Student: The target is a transposase, possibly just one domain of it: MRTRTLRFGLYADQQGLAWVREVVVAAVGSRSARIVGESVVRTFSGSELTTADVYDLLAEQWAVEHPGRSSGAREPVELRVHLVCSLRTWRAIRKTVIKALCPEGTAPHVCRVPWMAA

The starting binder is a nanobody: EVQLVESGGGVVQPGGSLRLSCAASGFTISNVNMYWYRQAAGIERELIASIMTYDHLTYADSVKGRFTISRDNSENTMYLQMNSLRAEDTGLYYCVKMFMGDTPEDSPTYDRHWGQGTLVTVSS

Here is the predicted structure of the unmutated complex.
């Protein structure tokens, strides 16, 4: 099995990040996978682009969903979770995380943490 | 190759309706977050609606209750139903997607993909 990376763009404060980490741990669950590392980045190696540049749509989404409210300490970041697993397991975990981040199906819903899977 | 093609724009009277389409190719529309933007002349682009994976929907206050975003996964097409159109809705309407990698080992590009836009004109 190879090391494989989950990447999520998030518009989050510390509480939002903690919640997303819990979602990831739950999605790993009893699956044949091992978390071997995690990081939160705000810049990209070898690029002048920041996560604020790349994930600017998430801040816009938050503003649309929370009219007239302060975003507080929220910022666009990329959460990276490094797994040792098969590609099939990686895809299953990724799908489970996406579903849990915003589980509404057919009606408008406010996401606790705006997200984008990368 | 990723392509997004908007259609359905036109000239309409105030109070009228239009349905915009965004036909996608090179990716599966249900696997990504999709967005509608509009841009009037001399103004910054405005996010007006989004549909996330698992059909989570958002709308700008300026269009809420009048516009409905949807997608048809079998046609790989996103839609924007626009009702009760107003003069301030005039502009070029774009659909947009962000990159969403399907292989964890590759370095993803972080480019947004934009359609060419479809023009909506609301005038008497």
């Amino acid at each position: 099995m190879r090391t494989r990376t989950l990447r999520f763009g998030l518009y989050a404060d510390q509480q939002g990040l903690a919640w997303v980490r819990e979602v990831v741990v739950a999605a790993v669950g009893s699956r044949s996978a091992r978390i071997v590392g995690e990081s939160v980045v705000r810049t990209f190696s070898g690029s002048e682009l920041t996560t604020a540049d790349v994930y600017d749509l998430l801040a816009e989404q938050w503003a649309v969903e929370h009219p007239g409210r302060s975003s507080g300490a929220r910022e666009p970041v990329e959460l990276r979770v490094h797994l040792v697993c098969s590609l099939r397991t990686w895809r299953a975990i990724r799908k489970t995380v996406i579903k849990a981040l915003c589980p509404e199906g057919t009606a408008p819903h406010v996401c606790r943490v705006p997200w984008m899977a990368a | 190759e990723v392509q997004l093609v908007e259609s359905g724009g036109g000239v309409v009277q105030p109070g009228g309706s239009l349905r915009l389409s965004c036909a996608a190719s090179g990716f599966t529309i249900s696997n990504v977050n999709m967005y509608w933007y509009r841009q009037a002349a001399g103004i910054e682009r405005e996010l007006i609606a989004s549909i996330m994976t698992y059909d989570h929907l958002t709308y700008a206050d300026s269009v809420k209750g009048r516009f409905t975003i949807s997608r048809d996964n079998s046609e790989n097409t996103m839609y924007l139903q626009m009702n009760s159109l107003r003069a301030e809705d005039t502009g070029l309407y774009y659909c947009v997607k962000m990159f969403m990698g399907d292989t964890p080992e590759d370095s993803p590009t972080y480019d947004r993909h934009w359609g060419q836009g479809t023009l909506v004109t609301v005038s008497s």

How does it sit?

Tutor: All structures and binding outcomes here are computed, not measured. Numbering runs sequentially along each chain, without an antibody scheme.

In the binder's CDR3, Tyr110 lies against target Phe44 and Val54 and hydrogen-bonds to target Glu78, while Pro104 nestles against target Arg4, Leu87 and Trp90. Binder Asp102, Glu105 and Arg112 form salt bridges with target Arg91, Arg4 and Asp56, respectively. CDR1, CDR2 and the framework line the target helix carrying Leu57, Glu60 and Gln61, and CDR2 also reaches target Ile98.

Student: What do P104L, Y110H and R112W do?

Tutor: Predicted affinity falls. The variant cannot be placed reliably, so its contacts are unknown. Tryptophan lacks the charge that pairs binder Arg112 with target Asp56, and histidine may fill Tyr110's site poorly.

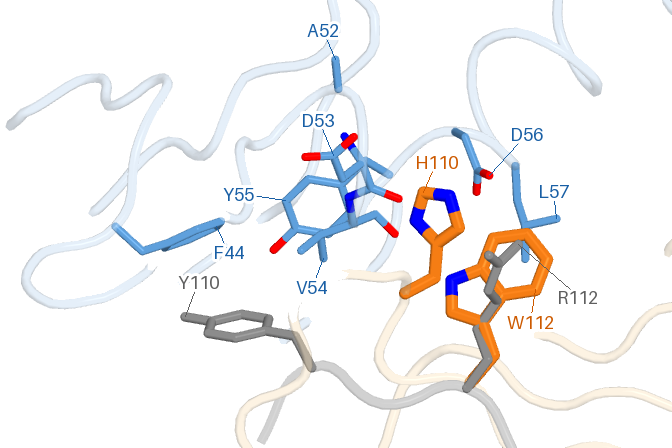
Y110H and R112W on the earlier pose, with old side chains gray, new ones orange, and target residues, including Phe44 and Asp56, blue. These views use one predicted model apiece and draw its polar contacts as dashes; only those that persist from model to model count as bonds in the text.

Student: And N33P, M98F and E105D?

Tutor: Predicted binding is about unchanged, so the start remains the current lead. Binder Pro33 loses asparagine's hydrogen bond to the target's Trp115 backbone. Binder Phe98 trades target Leu57 for Val54 and Tyr55, and binder Asp105 pairs with target Arg2 as well as Arg4. Gains and losses may cancel.

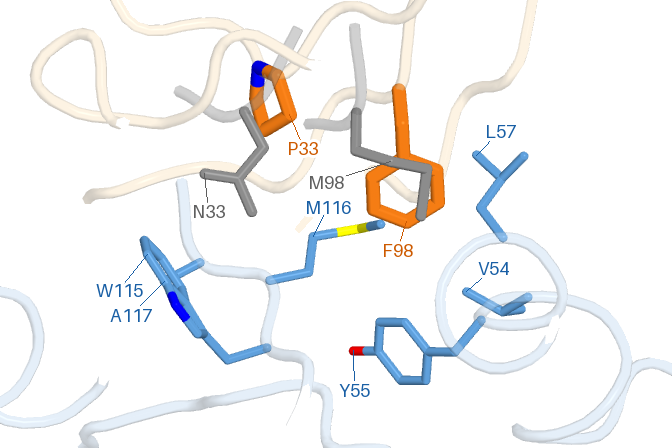
M98F and N33P near target Val54, Tyr55, Trp115 and Met116.

Student: What about D55G, L57V and Y110S?

Tutor: They are predicted to weaken binding, and no dependable pose emerges. Serine is probably too small to cover target Phe44 and Val54 as binder Tyr110 does, though shortening binder Leu57, which touches target Pro108, could also matter.

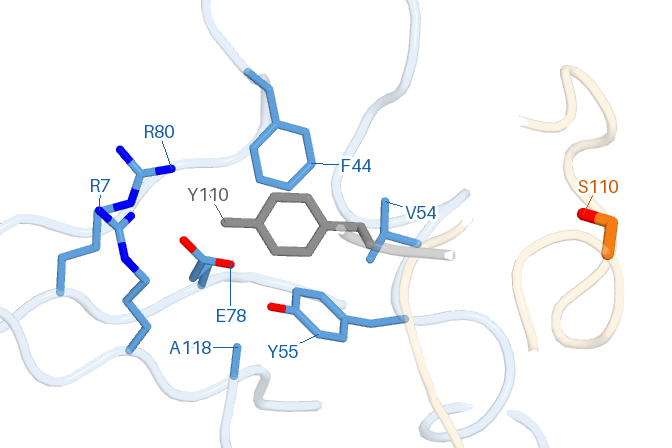
Y110S on the earlier pose, near target Phe44, Val54 and Glu78.

Student: The next step combines M52V, T58V, P104R and Y110D.

Tutor: That set is predicted to be harmful. Its placement is uncertain, but repulsion is plausible: the lead's pose would put binder Asp110 near target Glu78, and binder Arg104 near target Arg4.

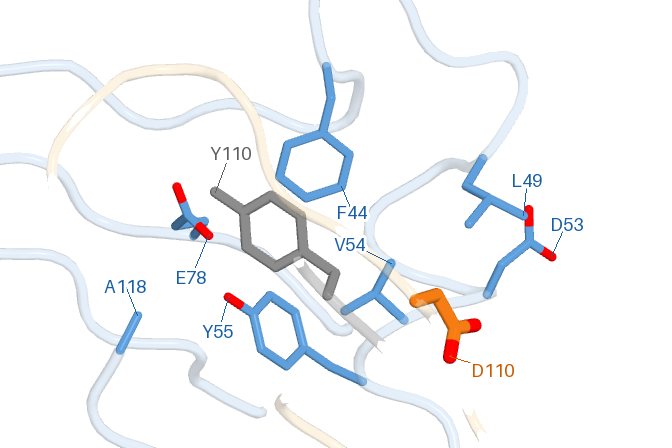
Y110D with target Phe44, Asp53 and Glu78.

Student: How do F99L, Y110F and R112Y fare?

Tutor: Modelled affinity drops, with no trustworthy pose. Phenylalanine keeps the ring at binder position 110 but lacks the hydroxyl that bonds to target Glu78, and binder Tyr112 cannot form a salt bridge with target Asp56. Either loss might contribute.

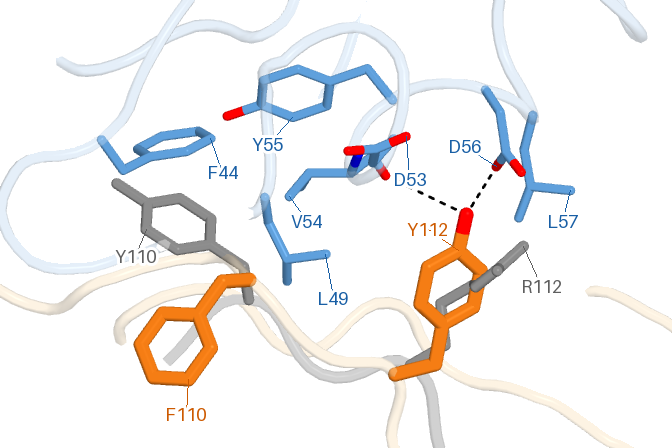
Y110F and R112Y beside target Phe44, Val54 and Asp56.

Student: What follows from M52T, G101S, E105Y and P108V?

Tutor: Binding is predicted to weaken. The new contacts are unresolved, but E105Y removes the charge facing target Arg4. Replacing binder Gly101 and Pro108, which meet target Arg94 and Arg7, may also reshape CDR3.

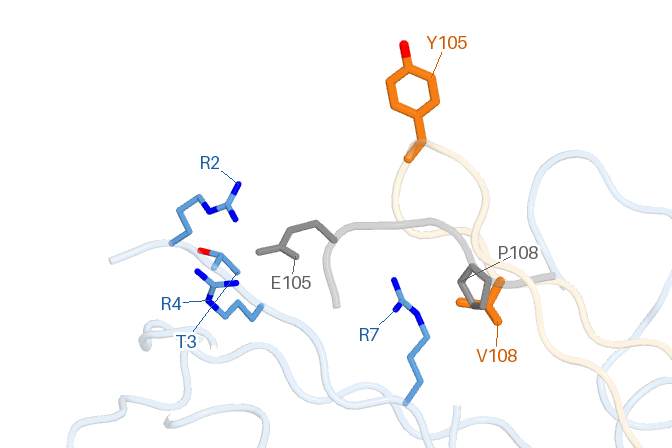
P108V and E105Y near target Arg2, Arg4 and Arg7.

Student: And Y54L, L57K, F99Y and G101D?

Tutor: Predicted affinity falls, and the binder has no clear placement. In the lead, binder Tyr54 rests on target Ile98 and Lys99, and the backbone of binder Gly101 bonds to target Arg94. Losing the ring or glycine's flexibility could be costly.

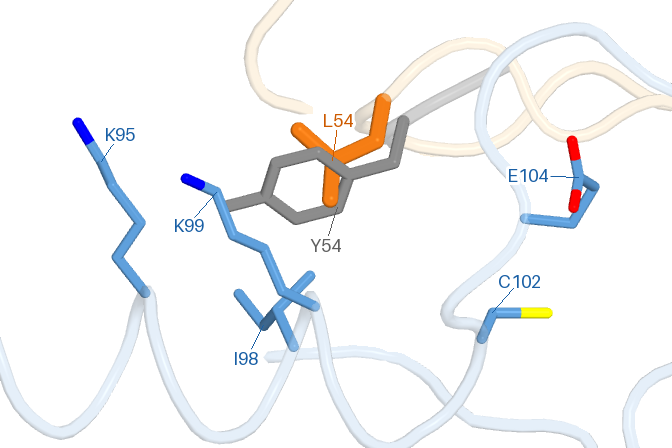
Y54L beside target Lys95, Ile98 and Lys99.

Student: What happens with Y54F, M98F, D102G and R112K?

Tutor: Predicted affinity rises, making this the current lead. Binder Phe98 retains methionine's contacts with target Leu57 and Met116 and adds Val54 and Tyr55, suggesting that a ring fills this nonpolar patch better. Binder Phe54 preserves tyrosine's packing, and Lys112 still pairs with target Asp56 while touching target Leu57.

Binder Gly102 gives up target Arg91, and binder Tyr35 leaves target Met116. However, binder Pro104 gains a backbone hydrogen bond with target Thr5, perhaps because glycine lets the loop adjust. No mutation earns sole credit, and M98F brings no net gain in its earlier combination.

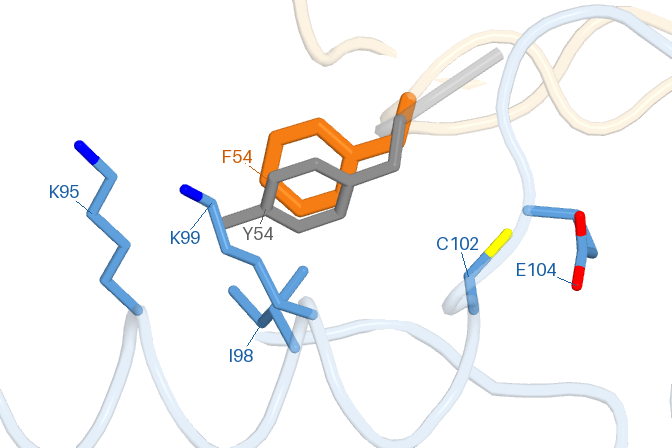
Y54F beside target Lys95, Ile98 and Lys99.

Student: From that lead, what do N33S, Y59R and Y110R do?

Tutor: They are predicted to weaken binding greatly, leaving no credible pose. Binder Asn33 and Tyr59 only graze the target, so suspicion falls on Y110R, which replaces a ring against target Phe44, Val54 and Tyr55 with a flexible, charged chain.

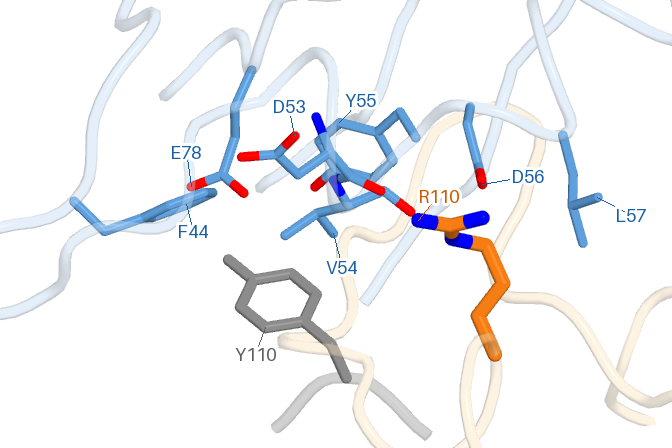
Y110R on the earlier pose, near target Phe44, Val54 and Tyr55.

Student: How about M52K, F54Y and K112R?

Tutor: This step is predicted to strengthen binding greatly and becomes the current lead. Where binder Met52 simply rests on target Gln61, lysine hydrogen-bonds to both Gln61 and the target's Trp115 backbone, so a long donor seems to suit this polar spot.

The other mutations restore starting residues. Binder Tyr54 contacts target Lys95 instead of Lys99, keeping Ile98, and binder Arg112 bonds to the target's Val54 backbone while still pairing with Asp56. Binder His56 also shifts from target His109 and Cys111 toward Gly105 and Trp115. The gain belongs to the whole set.

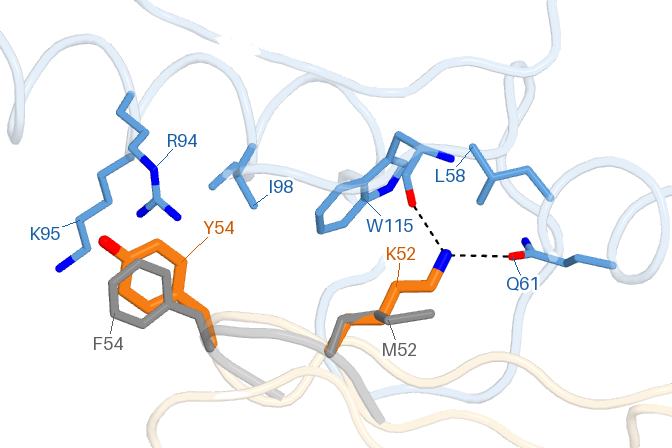
F54Y and M52K, with the old binder on the new pose, near target Gln61, Ile98 and Trp115.

Student: Next are Y35R, L57I, T58D and Y110R.

Tutor: Computed affinity falls sharply, and the pose is undetermined. Binder Tyr35 covers target Leu57, and binder Tyr110 covers target Phe44 and Val54. Arginines probably suit those greasy surfaces poorly.

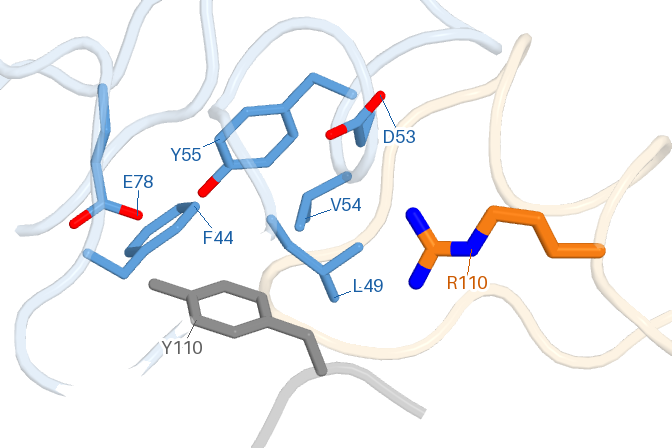
Y110R on the earlier pose, beside target Phe44, Val54 and Glu78.

Student: What of T58V, Y59F, F98N and S107D?

Tutor: They are predicted to be very harmful. There is no reliable complex to inspect, but small, polar asparagine would likely forfeit binder Phe98's packing against target Leu57 and Met116.

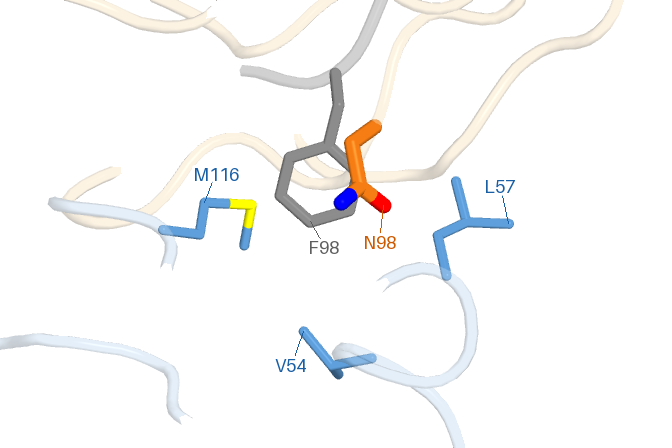
F98N with target Val54, Leu57 and Met116.

Student: And V32A, M100W, G101S and P108V?

Tutor: Predicted affinity declines. Binder Trp100 keeps target Tyr55 and Ala118 but loses Met116, and binder Val108 only brushes target Arg7, where proline sits snugly. Binder positions 32 and 101 make no lasting contact before or after. Elsewhere, binder Phe98 gains target Tyr55, but contacts with target Thr106 and Leu87 disappear, suggesting a looser fit.

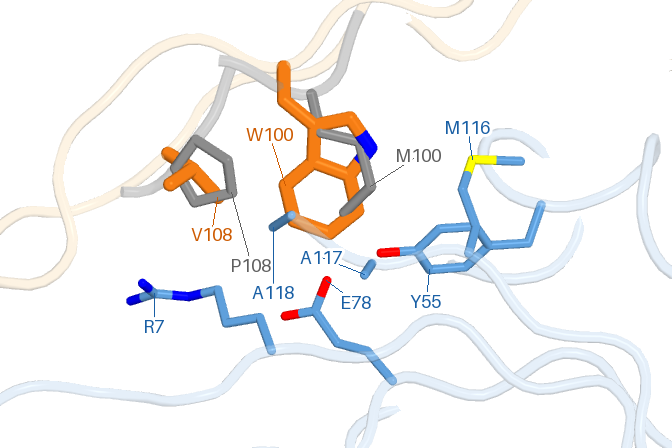
M100W and P108V near target Arg7, Tyr55 and Met116.

Student: What do Y35Q, T53M, D55Q and M100V give?

Tutor: A large fall in predicted affinity. Binder Val100 loses methionine's hold on target Tyr55, Met116 and Ala118, perhaps for lack of reach. Binder Gln35 still meets target Leu57. Binder Met53 and Gln55 settle against target Ile98 and Thr106, but their neighbours His56 and Leu57 let go of target Gly105 and Thr106. New contacts may come at the expense of better ones.

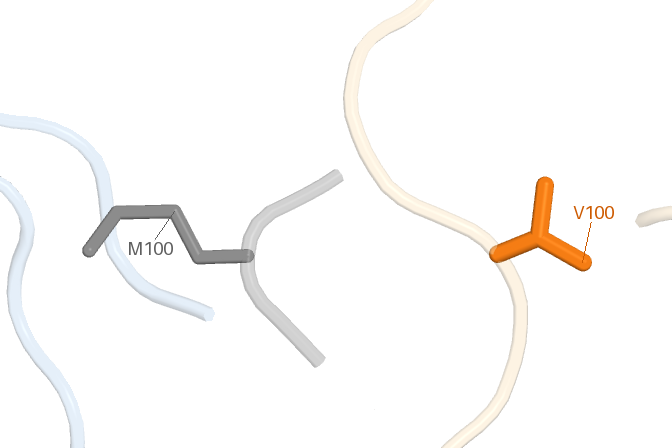
M100V, with the old binder on the new pose and no target residue close enough to draw.

Student: How do T53F, Y54H, T58Y and Y110W compare?

Tutor: Binding is predicted to be far weaker, with no convincing placement. Rings replacing the binder's threonines may crowd CDR2, and tryptophan may not reproduce binder Tyr110's bond to target Glu78.

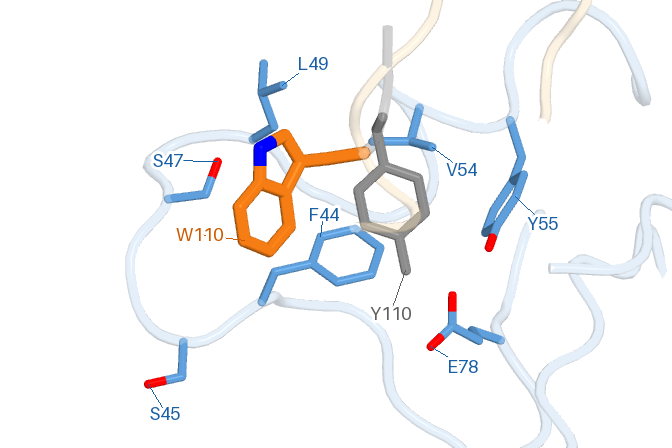
Y110W among target Phe44, Val54 and Glu78.

Student: And N33W, S107I and R112N?

Tutor: Predicted affinity drops steeply, and the new contacts cannot be assigned. Short, neutral asparagine cannot keep binder Arg112's salt bridge to target Asp56 and may miss the target's Val54 backbone. Added bulk at binder positions 33 and 107, which just skim the target, could also interfere.

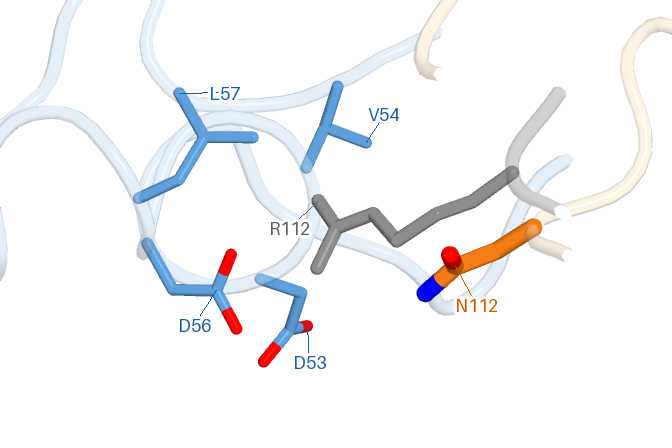
R112N on the earlier pose, near target Val54 and Asp56.

Student: Which design comes out best overall?

Tutor: The lead formed by M52K, F54Y and K112R. It differs from the start by M52K, M98F and D102G and is predicted to bind far better, though confidence in its interface is only moderate.

Its sequence is: EVQLVESGGGVVQPGGSLRLSCAASGFTISNVNMYWYRQAAGIERELIASIKTYDHLTYADSVKGRFTISRDNSENTMYLQMNSLRAEDTGLYYCVKFFMGGTPEDSPTYDRHWGQGTLVTVSS

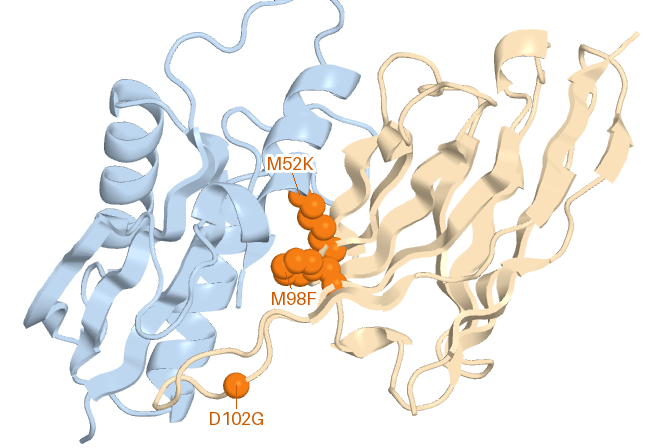
The whole final complex, with the target pale blue, the binder pale orange and side chains that differ from the start as orange spheres.

Student: So what does this target want from a binder?

Tutor: The predictions favor nonpolar cover for target Phe44, Val54, Tyr55, Leu57 and Met116, supplied by the binder's aromatic Tyr35, Phe98 and Tyr110 and its flexible Met100. They also favor matched polar partners: binder Lys52 donating to target Gln61 and the Trp115 backbone, binder Tyr110's hydroxyl meeting target Glu78, binder Arg112 facing target Asp56, and an acid at binder position 105 facing target Arg4. The best design also keeps rings at 54 and 56, prolines at 104 and 108, and glycine at 102.

They disfavor sets that replace binder Tyr110, remove the positive charge at 112, make 98 small and polar, or put valine or tryptophan at 100. Because every step changes several residues, each single-position preference remains an inference.